How does a small protein grip a surface that is oily in the middle and charged at the edges? The target, a bacterial protein containing a type I restriction-modification DNA specificity domain, offers helices rich in aromatic and aliphatic side chains, bordered by lysines, carboxylates and polar loops. A 65-residue helical minibinder has to cover the hydrophobic patch without stranding those charges.

Target sequence: MQDVLKWCSGIKELNPLKLDELSDESENKYPFYGQAIINNGIISYHNLRREVLNNPDGRPTILIHSNNQNIVYLESPFYLKDGHGATSVLQSEKLDKYTAFYLMTAIKKVIEKRFNYNAKATKIGLKETEIQLPIQNGQIDYTFMSDFIRAVEKLVIKDLVIWADKKIAATKEVVAR

Starting binder: MTDEEVEELFEELKERKKEKFEKLVEEFRKYQDNPFGNEEEALEFIEEAIKLLLKFKIEELEKYR

Predicted structure:
Amino acid sequence: MQDVLKWCSGIKELNPLKLDELSDESENKYPFYGQAIINNGIISYHNLRREVLNNPDGRPTILIHSNNQNIVYLESPFYLKDGHGATSVLQSEKLDKYTAFYLMTAIKKVIEKRFNYNAKATKIGLKETEIQLPIQNGQIDYTFMSDFIRAVEKLVIKDLVIWADKKIAATKEVVAR
Amino acid sequence: MTDEEVEELFEELKERKKEKFEKLVEEFRKYQDNPFGNEEEALEFIEEAIKLLLKFKIEELEKYR
């Protein structure tokens, strides 16, 4: 994993009991992440001092929590709950939405078999974890990864829209009666 | 959407678009040297990718609705 993703340094972790001391009155609010699986790991939204904000440029980011192996994708600035460095914060220059979802899928398949409650996904364990990626001409084929996920997204987005339209139409029929 | 609704939508997609899923499976196996490179493992990869995408897209839509 460390050959394709970089562990971000300088990640700020916050005590949830001290958030009020860090509050800022601006209108922007950003997610505060914990290790829980519920709500994709988002505990709450806050506007805190800039010095404790991670990912200010909103770059594509993957979070991997060591205790439950939860994998989270985000494209925003964020705050992180203090977990004594238990969360891997991963980025790469090759990372975009589409390559990220390919990588997350490959990672999830491997870590589901390798780690669990008794064998946590620590930073050292994750760095040594090998994932299989498409290769062309001796190099990682990021174009295939992106094209593959785009094809998968196209399959699901159209049907999600159809599903939503059917739900709206069914509601109108009930109301019109 | 619940995780159950995502699973139901995925099962519908898999059935209706079988040919497209099979084509993606062939492309995946072509680029992956997998000692367990059977069709079932390729389909599991695609299934997981779809579940992650649906979960992200649904949350994204709900934020703006």
């Amino acid at each position: 994993m460390q050959d394709v993703l970089k562990w971000c340094s300088g990640i700020k972790e916050l005590n949830p009991l001290k958030l009020d001391e860090l509050s800022d009155e601006s209108e922007n609010k950003y997610p505060f992440y914990g290790q829980a699986i519920i709500n994709n790991g988002i505990i709450s939204y806050h506007n805190l001092r800039r010095e404790v904000l991670n990912n200010p440029d909103g770059r594509p980011t993957i979070l991997i929590h060591s205790n439950n192996q939860n994998i989270v994708y985000l494209e925003s600035p964020f705050y992180l709950k203090d977990g004594h460095g238990a969360t891997s914060v991963l980025q790469s220059e090759k990372l975009d939405k589409y390559t990220a979802f390919y990588l997350m899928t490959a990672i999830k398949k491997v870590i589901e078999k390798r780690f669990n409650y008794n064998a946590k996904a620590t930073k050292i364990g994750l760095k040594e974890t090998e994932i299989q990626l498409p290769i062309q001409n001796g190099q990682i084929d990021y174009t295939f990864m992106s094209d593959f996920i785009r094809a998968v997204e196209k399959l699901v987005i159209k049907d999600l829209v159809i599903w939503a339209d059917k739900k709206i139409a069914a509601t109108k029929e009930v109301v019109a009666r | 959407m619940t995780d159950e609704e995502v699973e139901e939508l995925f099962e519908e997609l898999k059935e209706r678009k079988k040919e497209k899923f099979e084509k993606l499976v062939e492309e995946f196996r072509k680029y992956q040297d997998n000692p367990f490179g059977n069709e079932e493992e390729a389909l599991e990869f695609i299934e997981e990718a779809i579940k992650l995408l649906l979960k992200f897209k649904i949350e994204e839509l709900e934020k703006y609705r």

All structures and effects of sequence changes here are inferred from a computer model, not measured. Each trial changes the incumbent, the best binder so far. Changed residues are always the binder's, and the residues they touch are the target's.

## Trial 1: position 31

Loop residue Y31 rests against F144. How does Y31→N affect the predicted favourability of binding? It goes up, and this design becomes the incumbent. N31 still touches F144, while binder L24 gains contact with A151, and binder F28 with D147 and A151. The smaller side chain may let the first helix settle closer.

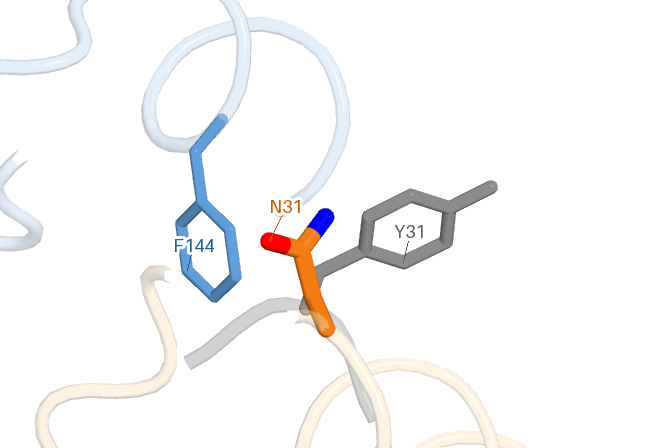
Y31→N beside target F144, with the old binder laid onto the new pose, the old side chain gray, the new one orange and target residues blue. Here and below, any dashes link polar atoms that lie close in one sampled model; some don't hold up in repeat predictions, and the text doesn't count them.

## Trial 2: positions 33, 44, 50 and 55

D33 lies along P134, I135, Q136 and D141, E44 pairs with K109, I50 covers V152 and V156, and K55 grazes target I37 and N40. Do D33→E, E44→M, I50→H and K55→Y together favour binding or disfavour it? The model says they disfavour it. H50 meets L155 and V156 and hydrogen-bonds to D159, but the other three make little contact. Salt bridges from binder positions 44 and 16 disappear, possibly contributing to the loss.

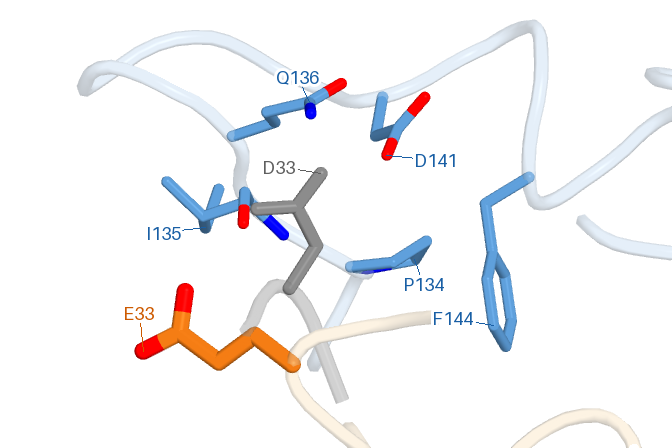
D33→E with target P134, I135, Q136, D141 and F144.

## Trial 3: position 3

D3, early in the first helix, only brushes target I37. In what direction would D3→E move predicted binding? It stays about put. E3 keeps the charge and finds no lasting partner, so little seems to be traded.

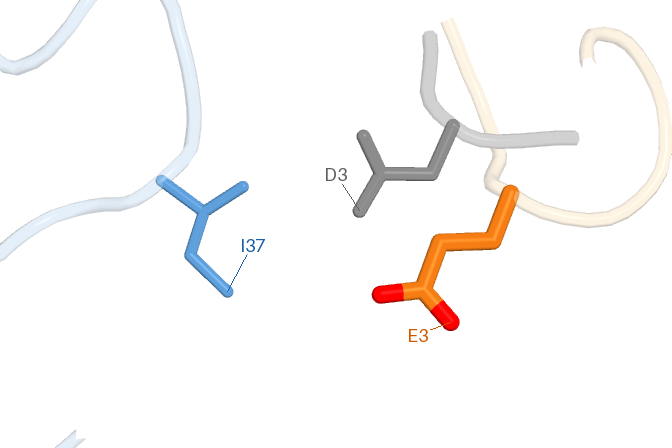
D3→E near target I37.

## Trial 4: position 57

K57, on the second helix, has no stable contact in the incumbent. What does K57→Y do to the computed strength of the complex? It strengthens it, and the change is kept. Y57 hydrogen-bonds to K97 and E153 and lies against E153 and L160. Tyrosine probably suits this border because its ring covers nonpolar surface while its hydroxyl both donates and accepts hydrogen bonds.

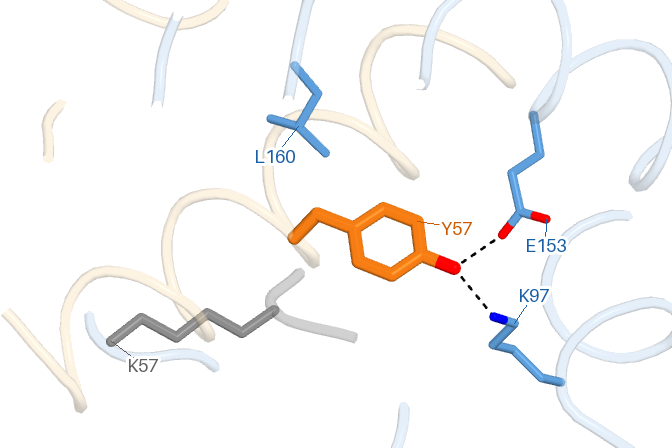
K57→Y with target K97, E153 and L160.

## Trial 5: positions 28, 33, 48 and 56

F28 covers F144, D147, F148 and A151, and D33 touches I135, Q136 and D141. E48 pairs with K108 but sits near E112, while F56 meets target N40, Y73 and F101. How do F28→L, D33→G, E48→M and F56→H affect predicted favourability? It is essentially unaffected. L28 and H56 each retain two aromatic partners, and G33 skims the target loop. M48 stays against T105, K108 and K109. Relief from repulsion by D141 and E112 may offset the lost contacts.

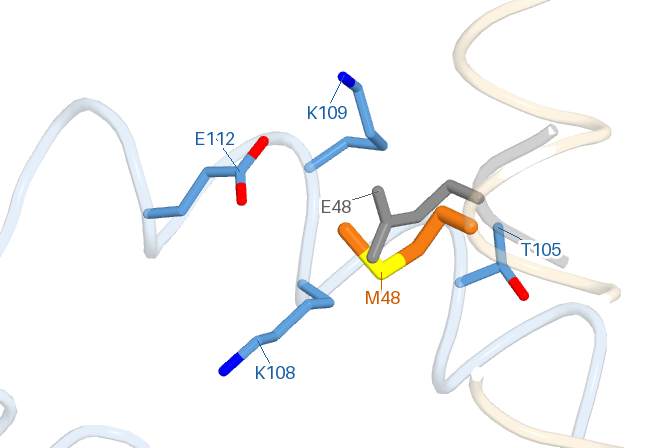
E48→M with target T105, K108, K109 and E112.

## Trial 6: position 17

K17, on the first helix, forms a salt bridge with D159 and a hydrogen bond to the L155 backbone. Is K17→N expected to favour binding or disfavour it? Neither, it seems. N17 hydrogen-bonds to D159, suggesting that a neutral polar partner suffices here.

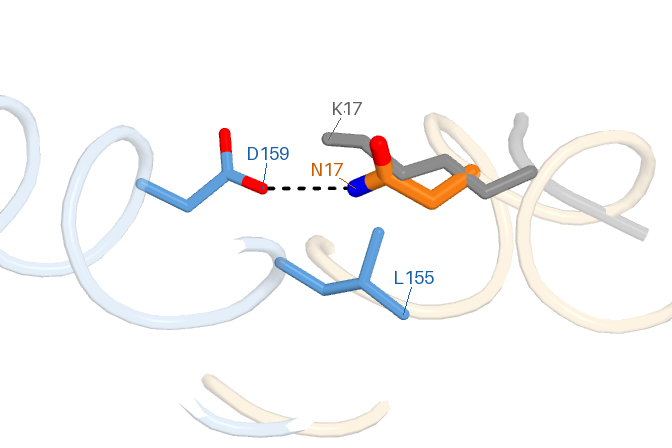
K17→N with target L155 and D159.

## Trial 7: positions 13, 28, 33 and 60

L13 touches V156 and D159, F28 spans the patch around F148, D33 lies by I135, and E60 grazes target N40. Which way would L13→I, F28→L, D33→G and E60→K move modelled binding? Downward. I13 keeps its partners, L28 holds only F148, and G33 and K60 make glancing contacts. Trial 5 tolerates the same changes at 28 and 33, so the cause may lie with the other two or with the combination.

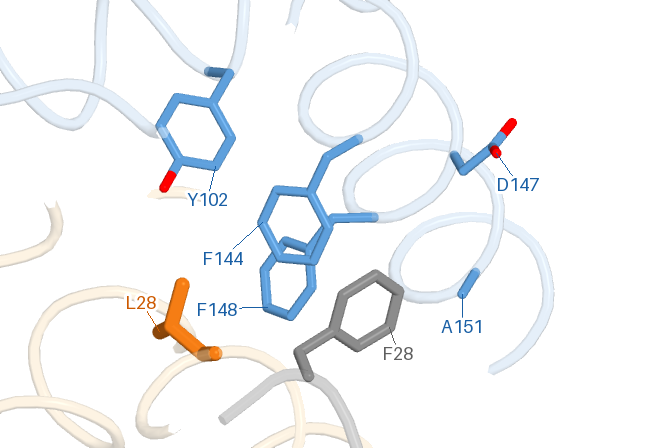
F28→L with target Y102, F144, D147, F148 and A151.

## Trial 8: positions 17, 20, 41 and 58

K17 pairs with D159, K20 rests on L155, E41 brushes Q132, and I58 sits against L160 and W163. What do K17→L, K20→V, E41→R and I58→K do to the predicted strength of the complex? They weaken it. V20 keeps L155, but L17 and R41 have no steady partners, and K58 instead hydrogen-bonds to target N39. Binder F21 and L24 also leave L155. Lost hydrophobic cover is a plausible cause, though no single change can be blamed.

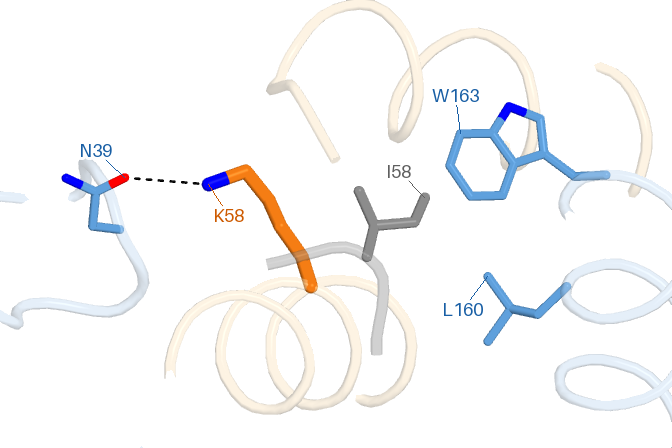
I58→K with target N39, L160 and W163.

## Trial 9: position 59

E59, late in the second helix, touches target I38 and N39 and hydrogen-bonds to the backbone of target N40. How does E59→K affect computed favourability? It hardly moves. K59 hydrogen-bonds to N39 and lies against both asparagines. This uncharged stretch of loop apparently accepts either charge.

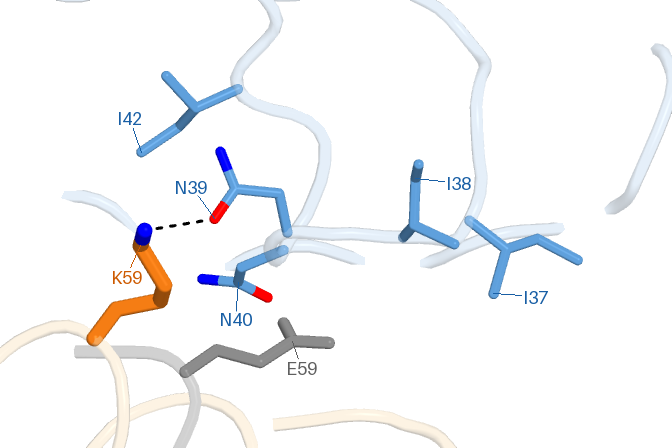
E59→K with target I37, I38, N39, N40 and I42.

## Trial 10: position 49

A49, in the middle of the second helix, touches T105. Does A49→I favour binding or disfavour it? Neither, by prediction. I49 additionally reaches F148, I149 and V152, while binder L54 trades V156 for L160 and binder I58 loses L160. The larger side chain fits, but perhaps only redistributes the packing.

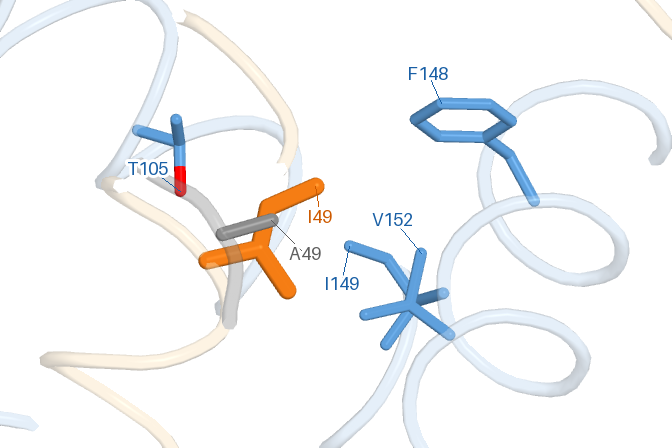
A49→I with target T105, F148, I149 and V152.

## Trial 11: position 33

D33, in the loop between the helices, touches I135 and Q136 and lies close to the like-charged D141. In what direction would D33→P move predicted binding? Downward. P33 makes no lasting contact. Binder Q32 takes up P134, I135 and D141, but binder N31 and P35 both leave F144. Proline's rigid backbone probably reshapes the loop at the expense of that aromatic contact.

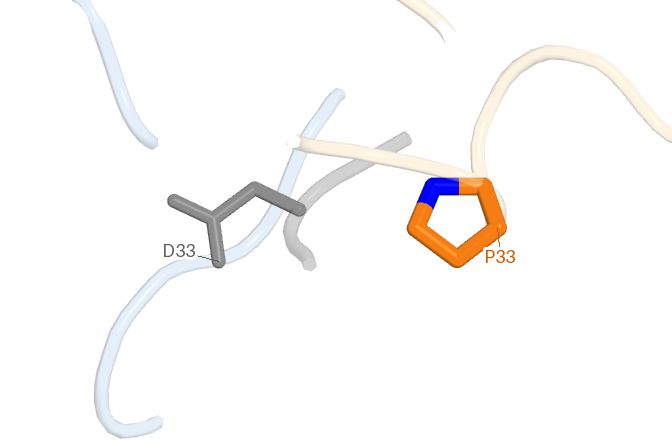
D33→P, with the old binder laid onto the new pose and no target residue close enough to draw.

## Trial 12: position 16

R16, on the first helix, forms a salt bridge with D159. What does R16→K do to the modelled strength of the complex? Nothing notable. K16 makes the same bridge, so either positive side chain appears adequate.

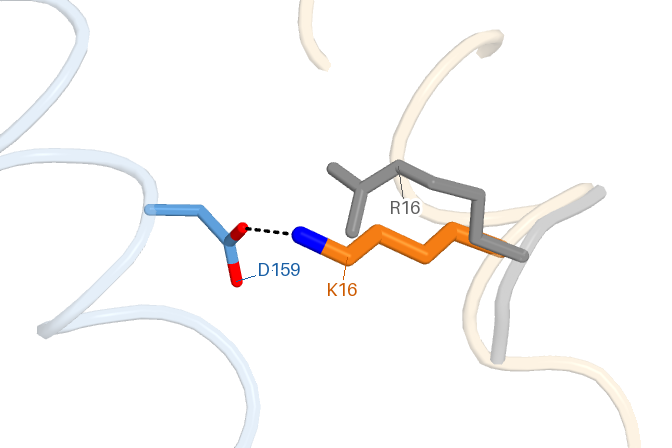
R16→K with target D159.

## Trial 13: positions 2, 3, 41 and 59

T2 and D3 have no steady partners, E41 grazes Q132, and E59 meets target residues I38 to N40. How do T2→L, D3→E, E41→D and E59→Q affect predicted favourability? It goes up, and all four pass into the incumbent. D41 has no stable contact, but the others converge on one target loop. L2 lies against N39 and N40, while E3 touches I37 and I38 and hydrogen-bonds to the backbone of both asparagines. Q59 hydrogen-bonds to N39 and N40 and reaches I42. Holding this loop from both helices may explain the gain. D3→E alone does little in trial 3, so any benefit from it presumably depends on its surroundings.

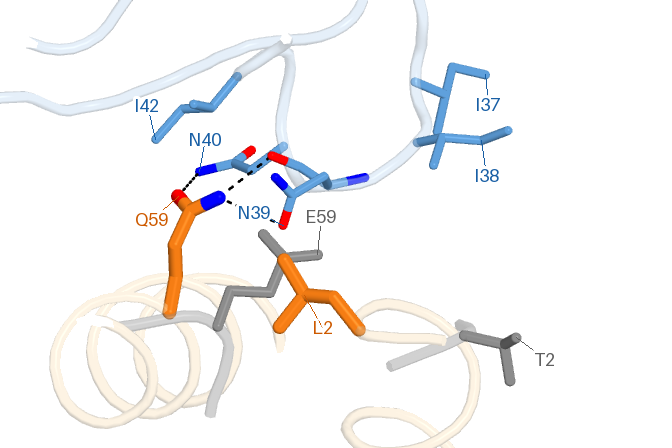
E59→Q and T2→L with target I37, I38, N39, N40 and I42.

## Trial 14: positions 28, 48, 49 and 55

F28 covers the patch around F148, E48 pairs with K108, A49 touches T105, and K55 rests on target N40. Are F28→V, E48→R, A49→S and K55→E predicted to favour binding or disfavour it? They disfavour it. V28 keeps only F148, R48 pairs with E112, S49 hydrogen-bonds to T105, and E55 loses contact. Binder L2 and E3 also give up contacts with the target loop. The new polar bonds may not repay the lost packing.

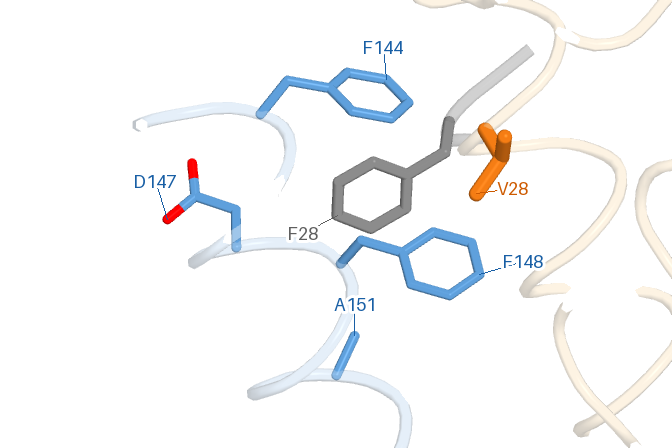
F28→V with target F144, D147, F148 and A151.

## Trial 15: positions 20, 35, 48 and 57

K20 rests on L155, P35 touches P134 and F144, E48 pairs with K108, and Y57 links K97 and E153. Which way would K20→R, P35→F, E48→P and Y57→D move computed binding? Downward. R20 keeps L155, and F35 meets Y102, F144 and F148. P48 loses the salt bridge and may strain its helix, while D57 pairs with K97 but faces the negative E153. Either could outweigh the added aromatic contacts.

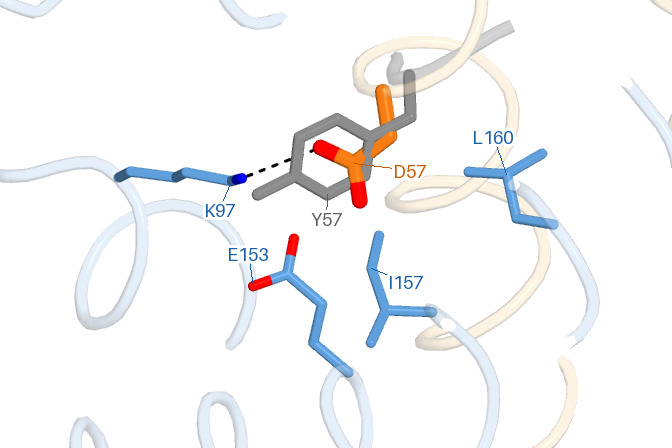
Y57→D with target K97, E153, I157 and L160.

## What does this target want?

The best design overall comes from trial 13. It carries T2→L, D3→E, Y31→N, E41→D, K57→Y and E59→Q, and is predicted to bind far better than the starting binder.

Final binder: MLEEEVEELFEELKERKKEKFEKLVEEFRKNQDNPFGNEEDALEFIEEAIKLLLKFYIQELEKYR

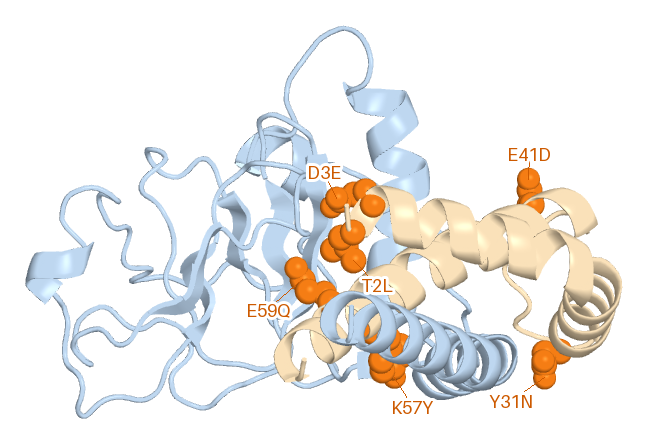
The final complex, with the target pale blue, the binder pale orange and side chains that differ from the start as orange spheres.

The predictions favour a hydrophobic centre, with binder F45, I50, L52, L53 and F56 covering target F101, T105, F148, V152 and V156, although most of these positions are never varied alone. Binder L24 and F28 extend that cover, and position 49 accepts alanine or isoleucine.

At the edges, the model prefers asparagine to tyrosine at binder position 31, and tyrosine at 57, between target K97 and E153. It favours L2, E3 and Q59 as a group around target N39 and N40. Target D159 accepts arginine or lysine at binder position 16, and lysine or asparagine at 17.

The predictions argue most directly against proline at binder position 33. Less certainly, since these come in combinations, they discourage proline within the second helix, a carboxylate beside target E153, and giving up hydrophobic cover at binder positions 50 and 58.